# Residue replacements in a nanobody designed against YdbL

The target, the probable chaperone-like protein YdbL of Escherichia coli: LTLDEARTQGRVGETFYGYLVALKTDAETEKLVADINAERKASYQQLAKQNNVSVDDIAKLAGQKLVARAKPGEYVQGINGKWVRKF

The starting design, a 120-residue nanobody (VHH): EVQLVESGGGLVQPGGSLTLSCAASGSDLSLFDMAWYRQAPGKKRELVAEIYVFGDTDYMDSVKGRFTISRDNAKNSVYLQMNSLRAEDTAVYYCAATNVLSKNPEYDHWGQGTLVTVSS

The two are predicted to dock like this:
């Protein structure tokens, strides 16, 4: 399972906090999300150290961009925390 | 200020392959989200592929499975491997970047472009 496949199939969604969320409970989806989020967290930690900012701040900046750049048909976290499918 | 220079464009037959390169100077690319855009004559510029600082990639639907974006921070470069090329892939290809710390999701640093022509 690739991230592109998971996004297209509606199995994952982007948050404003810079981390992916599994929208399905199958083991393949949960493993993909865990693996990607571990890599993201490591990158956020490195960037936070390099730029003397908090990990949460870097992750939120990334999350804003991920949500803004999501393509039609992909899921993002919307108003009130509900999942919204992009047009 | 980061400066971006694309190379690797040219004439290729349908079904062929081509690798585009984007060399950066003036800044460390490891601090930038990177993308390839393309613009065919008379068409709007469109996002082809992007790669985030944390390694995630994304592709426009029509190139998925055919194109691969990658980066090599040691060479301060970004690449687009284009396989199974089609006539519709004919365009000027632009490398684009934005600093990871920018709040603006739009790419604000651009190269001059490299022409790819897919023709028999």
């Amino acid at each position: 399972l690739t991230l592109d496949e998971a996004r297209t199939q509606g199995r994952v969604g982007e948050t404003f906090y810079g981390y992916l969320v599994a929208l399905k409970t199958d083991a393949e989806t949960e493993k993909l999300v865990a693996d990607i989020n571990a890599e993201r967290k490591a990158s956020y930690q490195q960037l936070a150290k390099q730029n003397n900012v908090s990990v949460d701040d870097i992750a939120k900046l990334a999350g804003q961009k991920l949500v803004a750049r999501a393509k039609p048909g992909e899921y993002v976290q919307g108003i009130n925390g509900k999942w919204v499918r992009k047009f | 200020e980061v400066q971006l220079v694309e190379s690797g464009g040219g004439l290729v037959q349908p079904g062929g392959s081509l690798t585009l390169s984007c060399a950066a100077s003036g800044s460390d690319l490891s601090l930038f989200d990177m993308a390839w855009y393309r613009q065919a004559p008379g068409k709007k510029r469109e996002l082809v592929a992007e790669i985030y600082v944390f390694g995630d990639t994304d592709y426009m639907d029509s190139v998925k499975g055919r194109f691969t974006i990658s980066r090599d921070n040691a060479k301060n470069s970004v690449y687009l491997q284009m396989n199974s090329l089609r006539a519709e892939d004919t365009a000027v290809y632009y490398c684009a970047a934005t600093n990871v710390l920018s709040k603006n999701p739009e790419y604000d640093h651009w190269g001059q472009g490299t022409l790819v022509t897919v023709s028999s």

The site on the target is mostly helical. It combines basic residues (R7, R40, K65, R69, K71) with nonpolar surface (L3, Y44, L47, L61, L66, A68), and the acidic D4 and E14 lie nearby. The nanobody approaches mainly through its CDR2 and CDR3 loops. Residues are numbered sequentially along each chain, without an antibody numbering scheme.

All structures and effects on binding are computed predictions, not measurements. Each round makes one or two replacements in the best design so far and is compared with that design.

## Round 1: D58N/P105V

The D58N/P105V variant is predicted to be a stronger binder than the starting design, and both replacements are kept. In CDR2, D58 forms salt bridges with target R7 and K71 but lies near the acidic target D4 and E74. Neutral N58 hydrogen-bonds to target K71 and may relieve that repulsion. In CDR3, valine preserves the proline's packing on target K65 and A68 and its backbone hydrogen bond to R69. Either replacement could account for the gain.

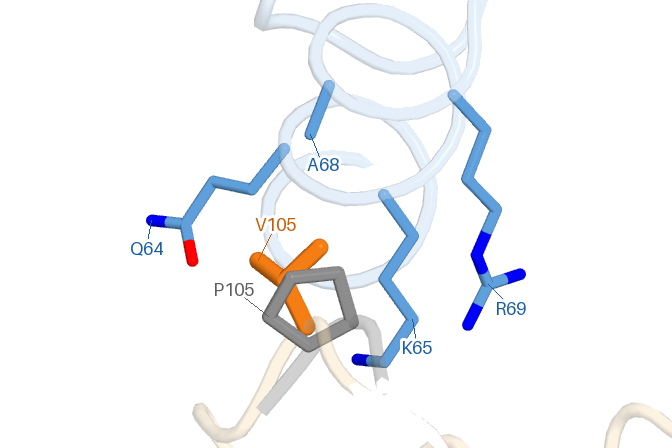
P105V, with the old side chain in gray, the new one in orange and target Q64, K65, A68 and R69 in blue. In every panel, a dashed line is a polar contact in that particular model; the description keeps to bonds found in a majority of the models.

## Round 2: F54R/N58E

With F54R/N58E, predicted binding moves sharply downward, and the pair is discarded. The complex cannot be modelled reliably, so the new contacts are unknown. Binder F54, in CDR2, normally rests against target R40, Y44 and L66, where arginine would bring a positive charge beside R40. Glutamate also returns an acid to binder position 58.

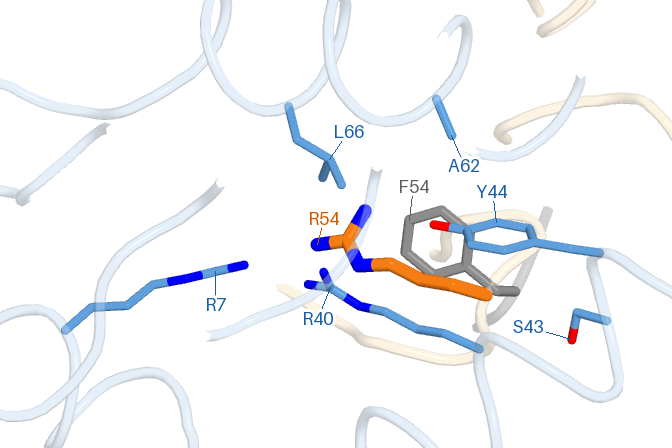
F54R among target R7, R40, S43, Y44, A62 and L66.

## Round 3: S102E/V105W

The binder bearing S102E/V105W is expected to stick far worse than the best design so far and is dropped. No dependable binding arrangement emerges. Binder S102 and V105 hold CDR3 against the target through backbone hydrogen bonds to K65 and R69, respectively. Larger side chains may not fit so close an approach.

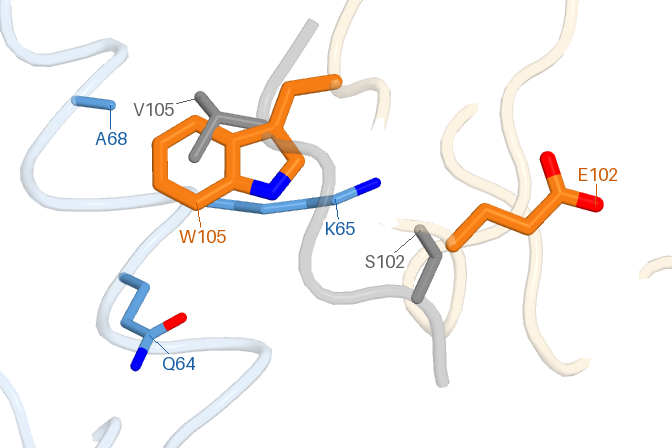
V105W and S102E beside target Q64, K65 and A68.

## Round 4: Y59Q

The Y59Q replacement is about neutral for predicted affinity and is not kept. Tyrosine and glutamine at this CDR2 position both make a backbone hydrogen bond to target K71, which suggests that the aromatic ring is dispensable.

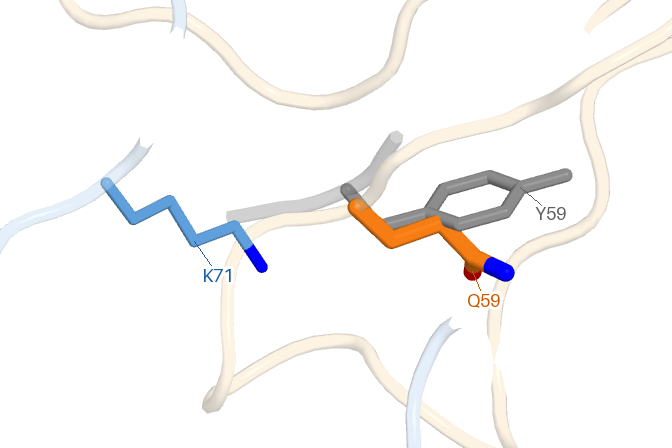
Y59Q next to target K71.

## Round 5: D56T/Y59Q

The D56T/Y59Q variant is essentially no different from the best design so far in computed binding and is not adopted. In CDR2, D56 packs on target L3 and forms a salt bridge with R40, whereas threonine only grazes L3 and R7. The salt bridge from binder K64 to target D4 also disappears. The contacts do not explain why these losses cost so little.

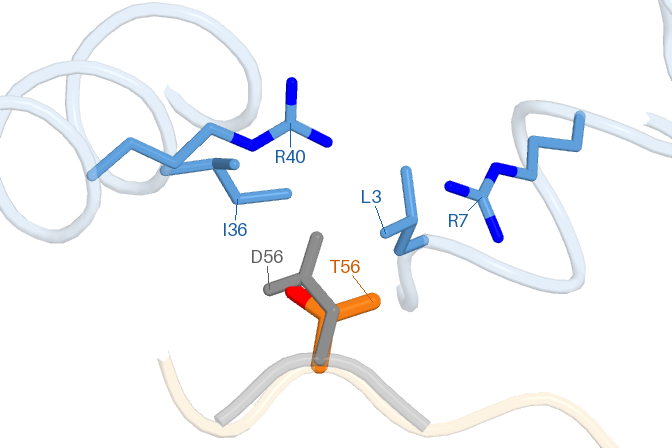
D56T near target L3, R7, I36 and R40.

## Round 6: N99A/V105T

For N99A/V105T, the direction of predicted binding is slightly upward, and both are carried forward. CDR3 position 99 only brushes target K65 before and after. Threonine, close to valine in shape, keeps the contacts of binder position 105 with target K65, A68 and R69 and adds packing on Q64. The small gain cannot be assigned to either replacement.

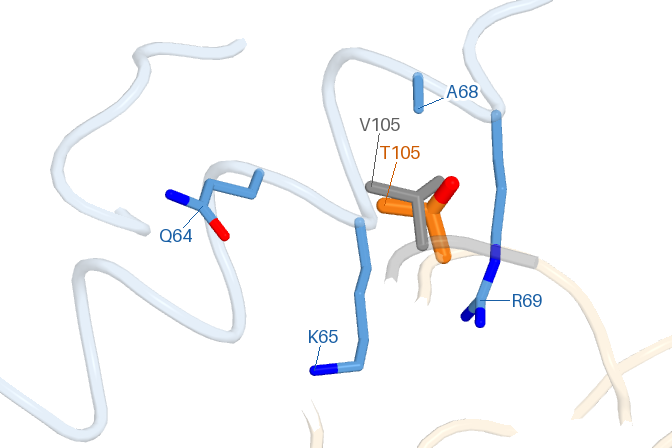
V105T against target Q64, K65, A68 and R69.

## Round 7: F54W/N58A

The binder bearing F54W/N58A is predicted to hold the target less well than the best design so far and is set aside. Tryptophan retains the phenylalanine's packing on target R40, Y44 and L66 and also reaches A62, but alanine gives up the hydrogen bond to target K71. That loss or the bulkier ring could be responsible.

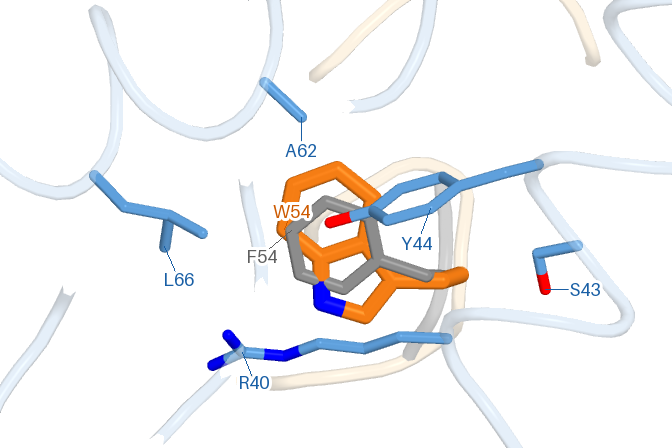
F54W among target R40, S43, Y44, A62 and L66.

## Round 8: Y52W/S102W

The Y52W/S102W replacements greatly reduce predicted affinity and are rejected. In CDR2, Y52 ordinarily packs on target L66 and R69, while binder S102 makes its backbone bond to target K65. The variant cannot be placed on the target with confidence. As in round 3, a larger residue at 102 accompanies a large loss, but neither round isolates it.

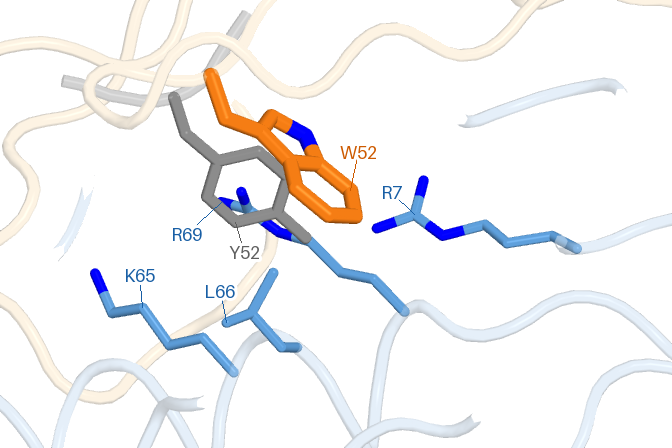
Y52W near target R7, K65, L66 and R69.

## Round 9: F32Y/N104S

The F32Y/N104S variant is modelled as a weaker binder than the best design so far and is not kept. CDR1 position 32 has no persistent target contact with either side chain, and CDR3 position 104 only skims target K65. The contacts do not account for the decline.

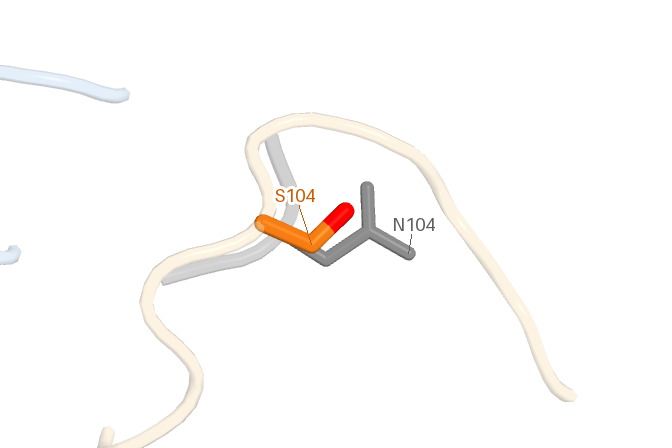
N104S, with no target residue close enough to be drawn.

## Round 10: Y59E

Y59E sends predicted binding downward, so tyrosine stays. The backbone hydrogen bond to target K71 is lost, as is the packing of binder K103 on target L61. Since the similarly sized glutamine is tolerated here, the negative charge is a likely cause, despite the nearby target lysine.

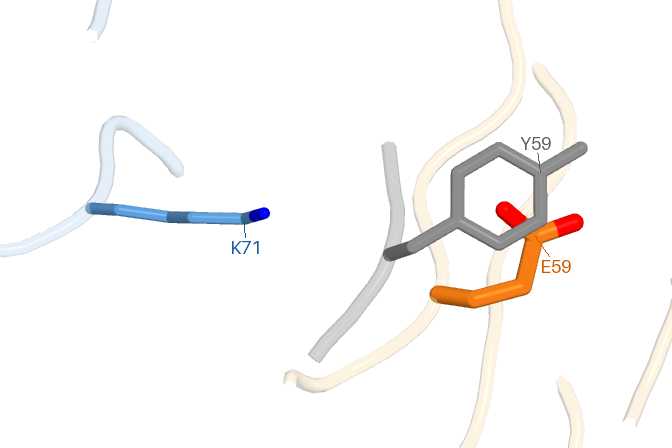
Y59E next to target K71.

## Round 11: F54S/T105V

The binder bearing F54S/T105V is expected to stick worse than the best design so far and is discarded. Serine still touches target R40 and Y44 and gains a backbone hydrogen bond to S43, but no longer reaches L66. Binder position 105 stops packing on target Q64 and K65, and binder L101, K103 and Y107 lose packing too. Removing the ring may loosen the wider interface, although its effect is not isolated.

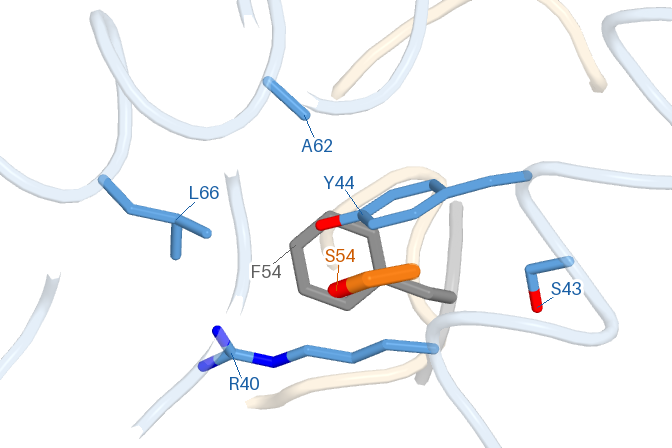
F54S among target R40, S43, Y44, A62 and L66.

## Round 12: E50Q/K103A

The E50Q/K103A pair leaves computed affinity about unchanged and is not adopted. CDR2 position 50 has only marginal contact with target R69 in either form. In CDR3, alanine gives up most of the lysine's packing on target L61, suggesting that this contact contributes little.

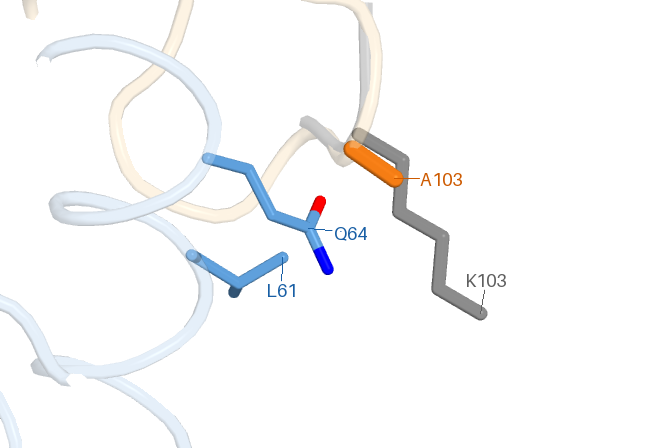
K103A beside target L61 and Q64.

## Round 13: A99Y/K103W

The A99Y/K103W variant is a weaker predicted binder than the best design so far and is dropped. Where alanine has almost no contact, tyrosine hydrogen-bonds to target N51, and tryptophan extends the lysine's packing on target L61 to Q64. These added contacts leave the loss unexplained, though CDR3 may accommodate large rings poorly.

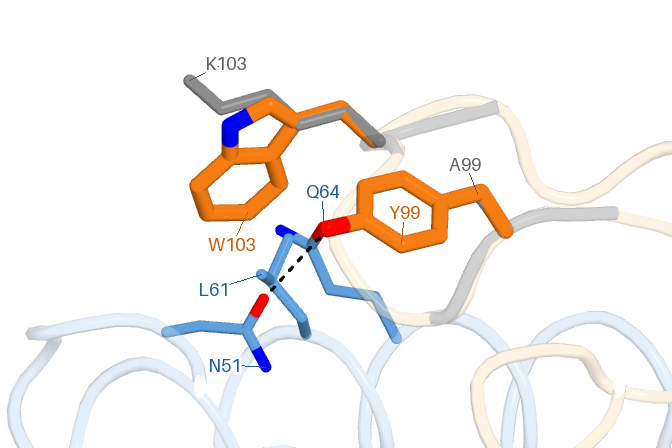
K103W and A99Y near target N51, L61 and Q64.

## Round 14: D56E/T105V

With D56E/T105V, predicted binding moves upward, and both replacements are kept. Like the aspartate before it, binder E56 packs on target L3 and forms salt bridges with R7 and R40, close to target E14. Valine keeps the threonine's contacts. Elsewhere, binder N58 shifts its hydrogen bond from target K71 to R7, and binder V100 gains packing on target L47. The longer acid may reach the arginines more comfortably, but the two replacements are not tested separately.

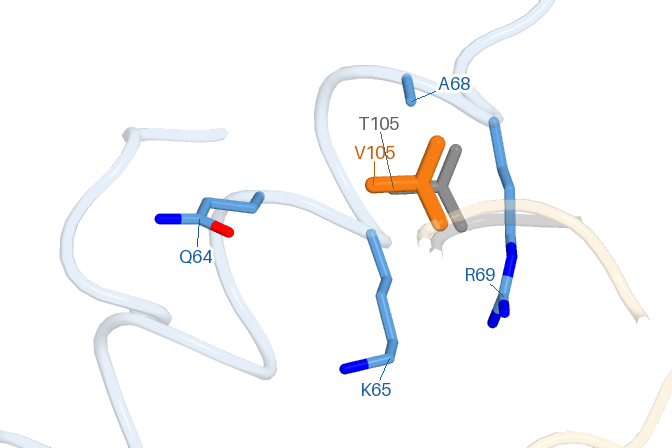
T105V against target Q64, K65, A68 and R69.

## Round 15: D33Q/Y59W

The binder bearing D33Q/Y59W is predicted to attach less well than the best design so far and is rejected. In CDR1, the salt bridge from D33 to target R69 becomes a hydrogen bond, and binder Y52 stops packing on that arginine. Tryptophan preserves the backbone bond to target K71. A weaker hold on R69 is a plausible cause, though the larger ring may contribute.

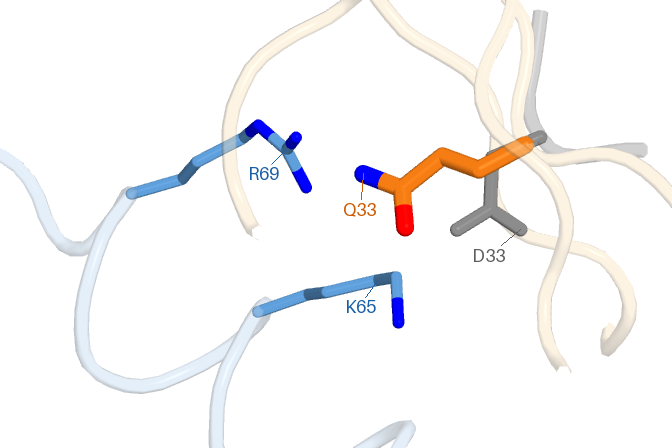
D33Q beside target K65 and R69.

## Round 16: E50W/Y107D

The E50W/Y107D replacements reduce modelled affinity and are not retained. Binder position 50 trades a faint contact with target R69 for packing on K71, while CDR3 position 107 largely loses its packing on target R69. Binder V100 and L101 also leave target L47 and I58. The new contact apparently does not offset these losses.

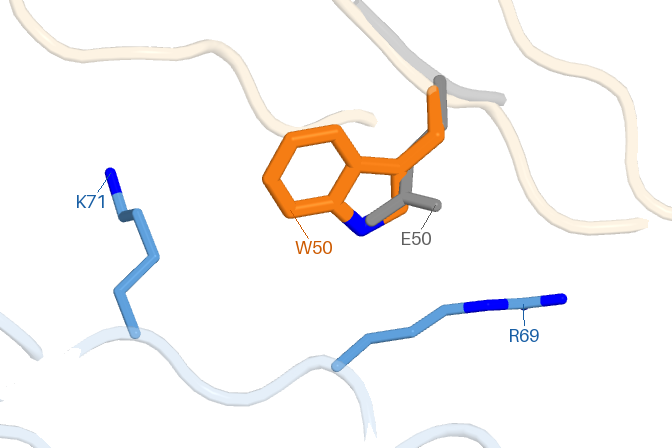
E50W beside target R69 and K71.

## Round 17: E56I

The E56I variant is predicted to be a far weaker binder than the best design so far, so glutamate stays. Isoleucine cannot form the salt bridges with target R7 and R40 and makes only glancing contacts. Binder F54 also shifts from target R40 and L66 toward S43, L47 and A62. Because threonine is tolerated in round 5, on an earlier design, lost charge may be only part of the cause. A nonpolar side chain beside the arginines and the displaced ring may also matter.

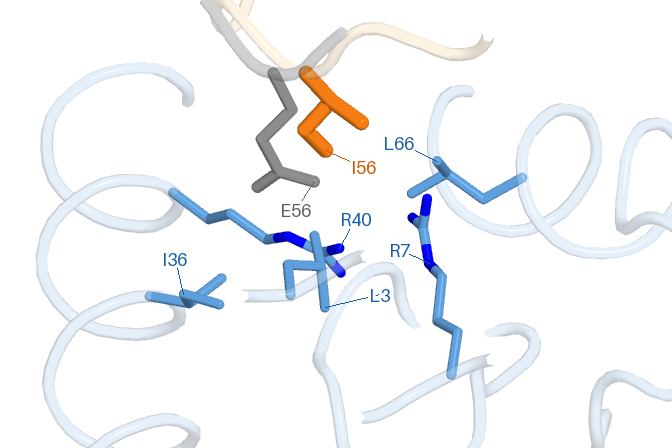
E56I near target L3, R7, I36, R40 and L66.

## Round 18: T98N

T98N moves predicted binding upward and is carried forward. Threonine at this CDR3 position scarcely reaches target K65 and R69, whereas asparagine hydrogen-bonds to both. Neighbouring binder A99 gains a backbone hydrogen bond to target K65, although binder V53 loses packing on target L47. The amide probably has the reach and polarity to engage these basic residues.

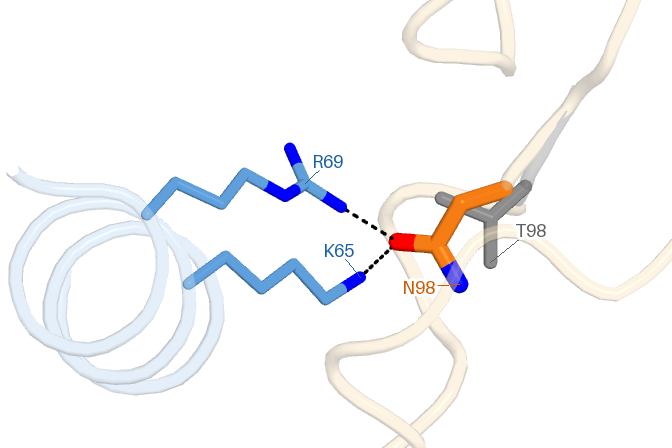
T98N beside target K65 and R69.

## Round 19: L31M/E56W

The binder bearing L31M/E56W is expected to stick worse than the best design so far and is discarded. In CDR1, methionine packs on target L47 and N51, which leucine only brushes. Tryptophan lies against target L3, R7 and L66 but forfeits the salt bridges with R7 and R40. In line with round 17, a hydrophobic residue seems a poor substitute for this glutamate.

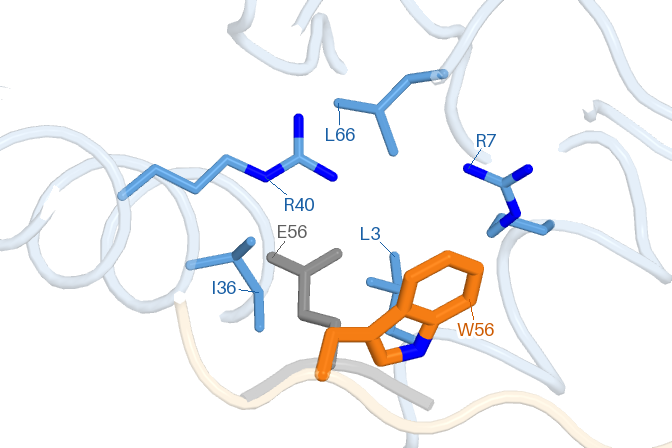
E56W near target L3, R7, I36, R40 and L66.

## The resulting design: D56E/D58N/T98N/N99A/P105V

The best design overall comes from round 18: EVQLVESGGGLVQPGGSLTLSCAASGSDLSLFDMAWYRQAPGKKRELVAEIYVFGETNYMDSVKGRFTISRDNAKNSVYLQMNSLRAEDTAVYYCAANAVLSKNVEYDHWGQGTLVTVSS

It is predicted to bind far better than the starting design, and its interface is modelled with confidence.

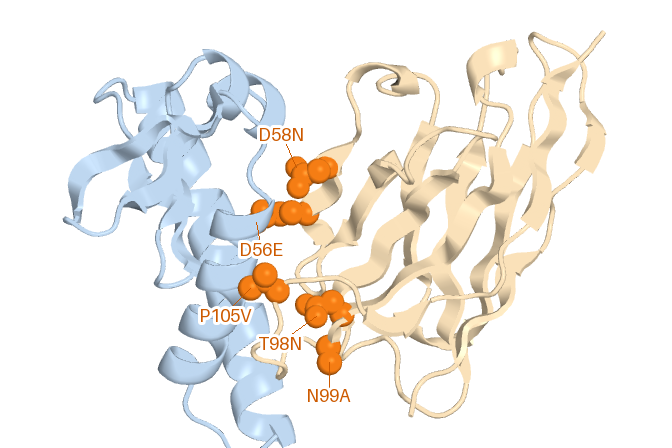
The whole final complex, with the target in pale blue, the binder in pale orange and side chains that differ from the start as orange spheres.

## What YdbL wants from a binder

The predictions favor well-placed polar partners for the target's basic residues. Binder E56 pairs with target R7 and R40, binder D33 with target R69, and binder N98 with target K65 and R69. Extra negative charge is not a general benefit: neutral asparagine is retained at binder position 58, near the target's acids, and glutamate at 59 lowers predicted binding.

For packing, the favored design keeps binder Y52, F54 and Y107 against the surface formed by target R40, Y44, L66 and R69. Binder V100 and L101 cover target L47, N51 and I58. Compact residues at binder positions 99, 102 and 105 (alanine, serine, and valine or threonine) appear to let CDR3 lie close enough for backbone hydrogen bonds to target K65 and R69.

The predictions argue most directly against a hydrophobic residue at binder position 56. Paired replacements, which are less conclusive, also argue against replacing binder F54, weakening the contacts around target R69, and adding bulk to CDR3. Every variant with a new tryptophan is predicted to bind worse, even where it adds packing.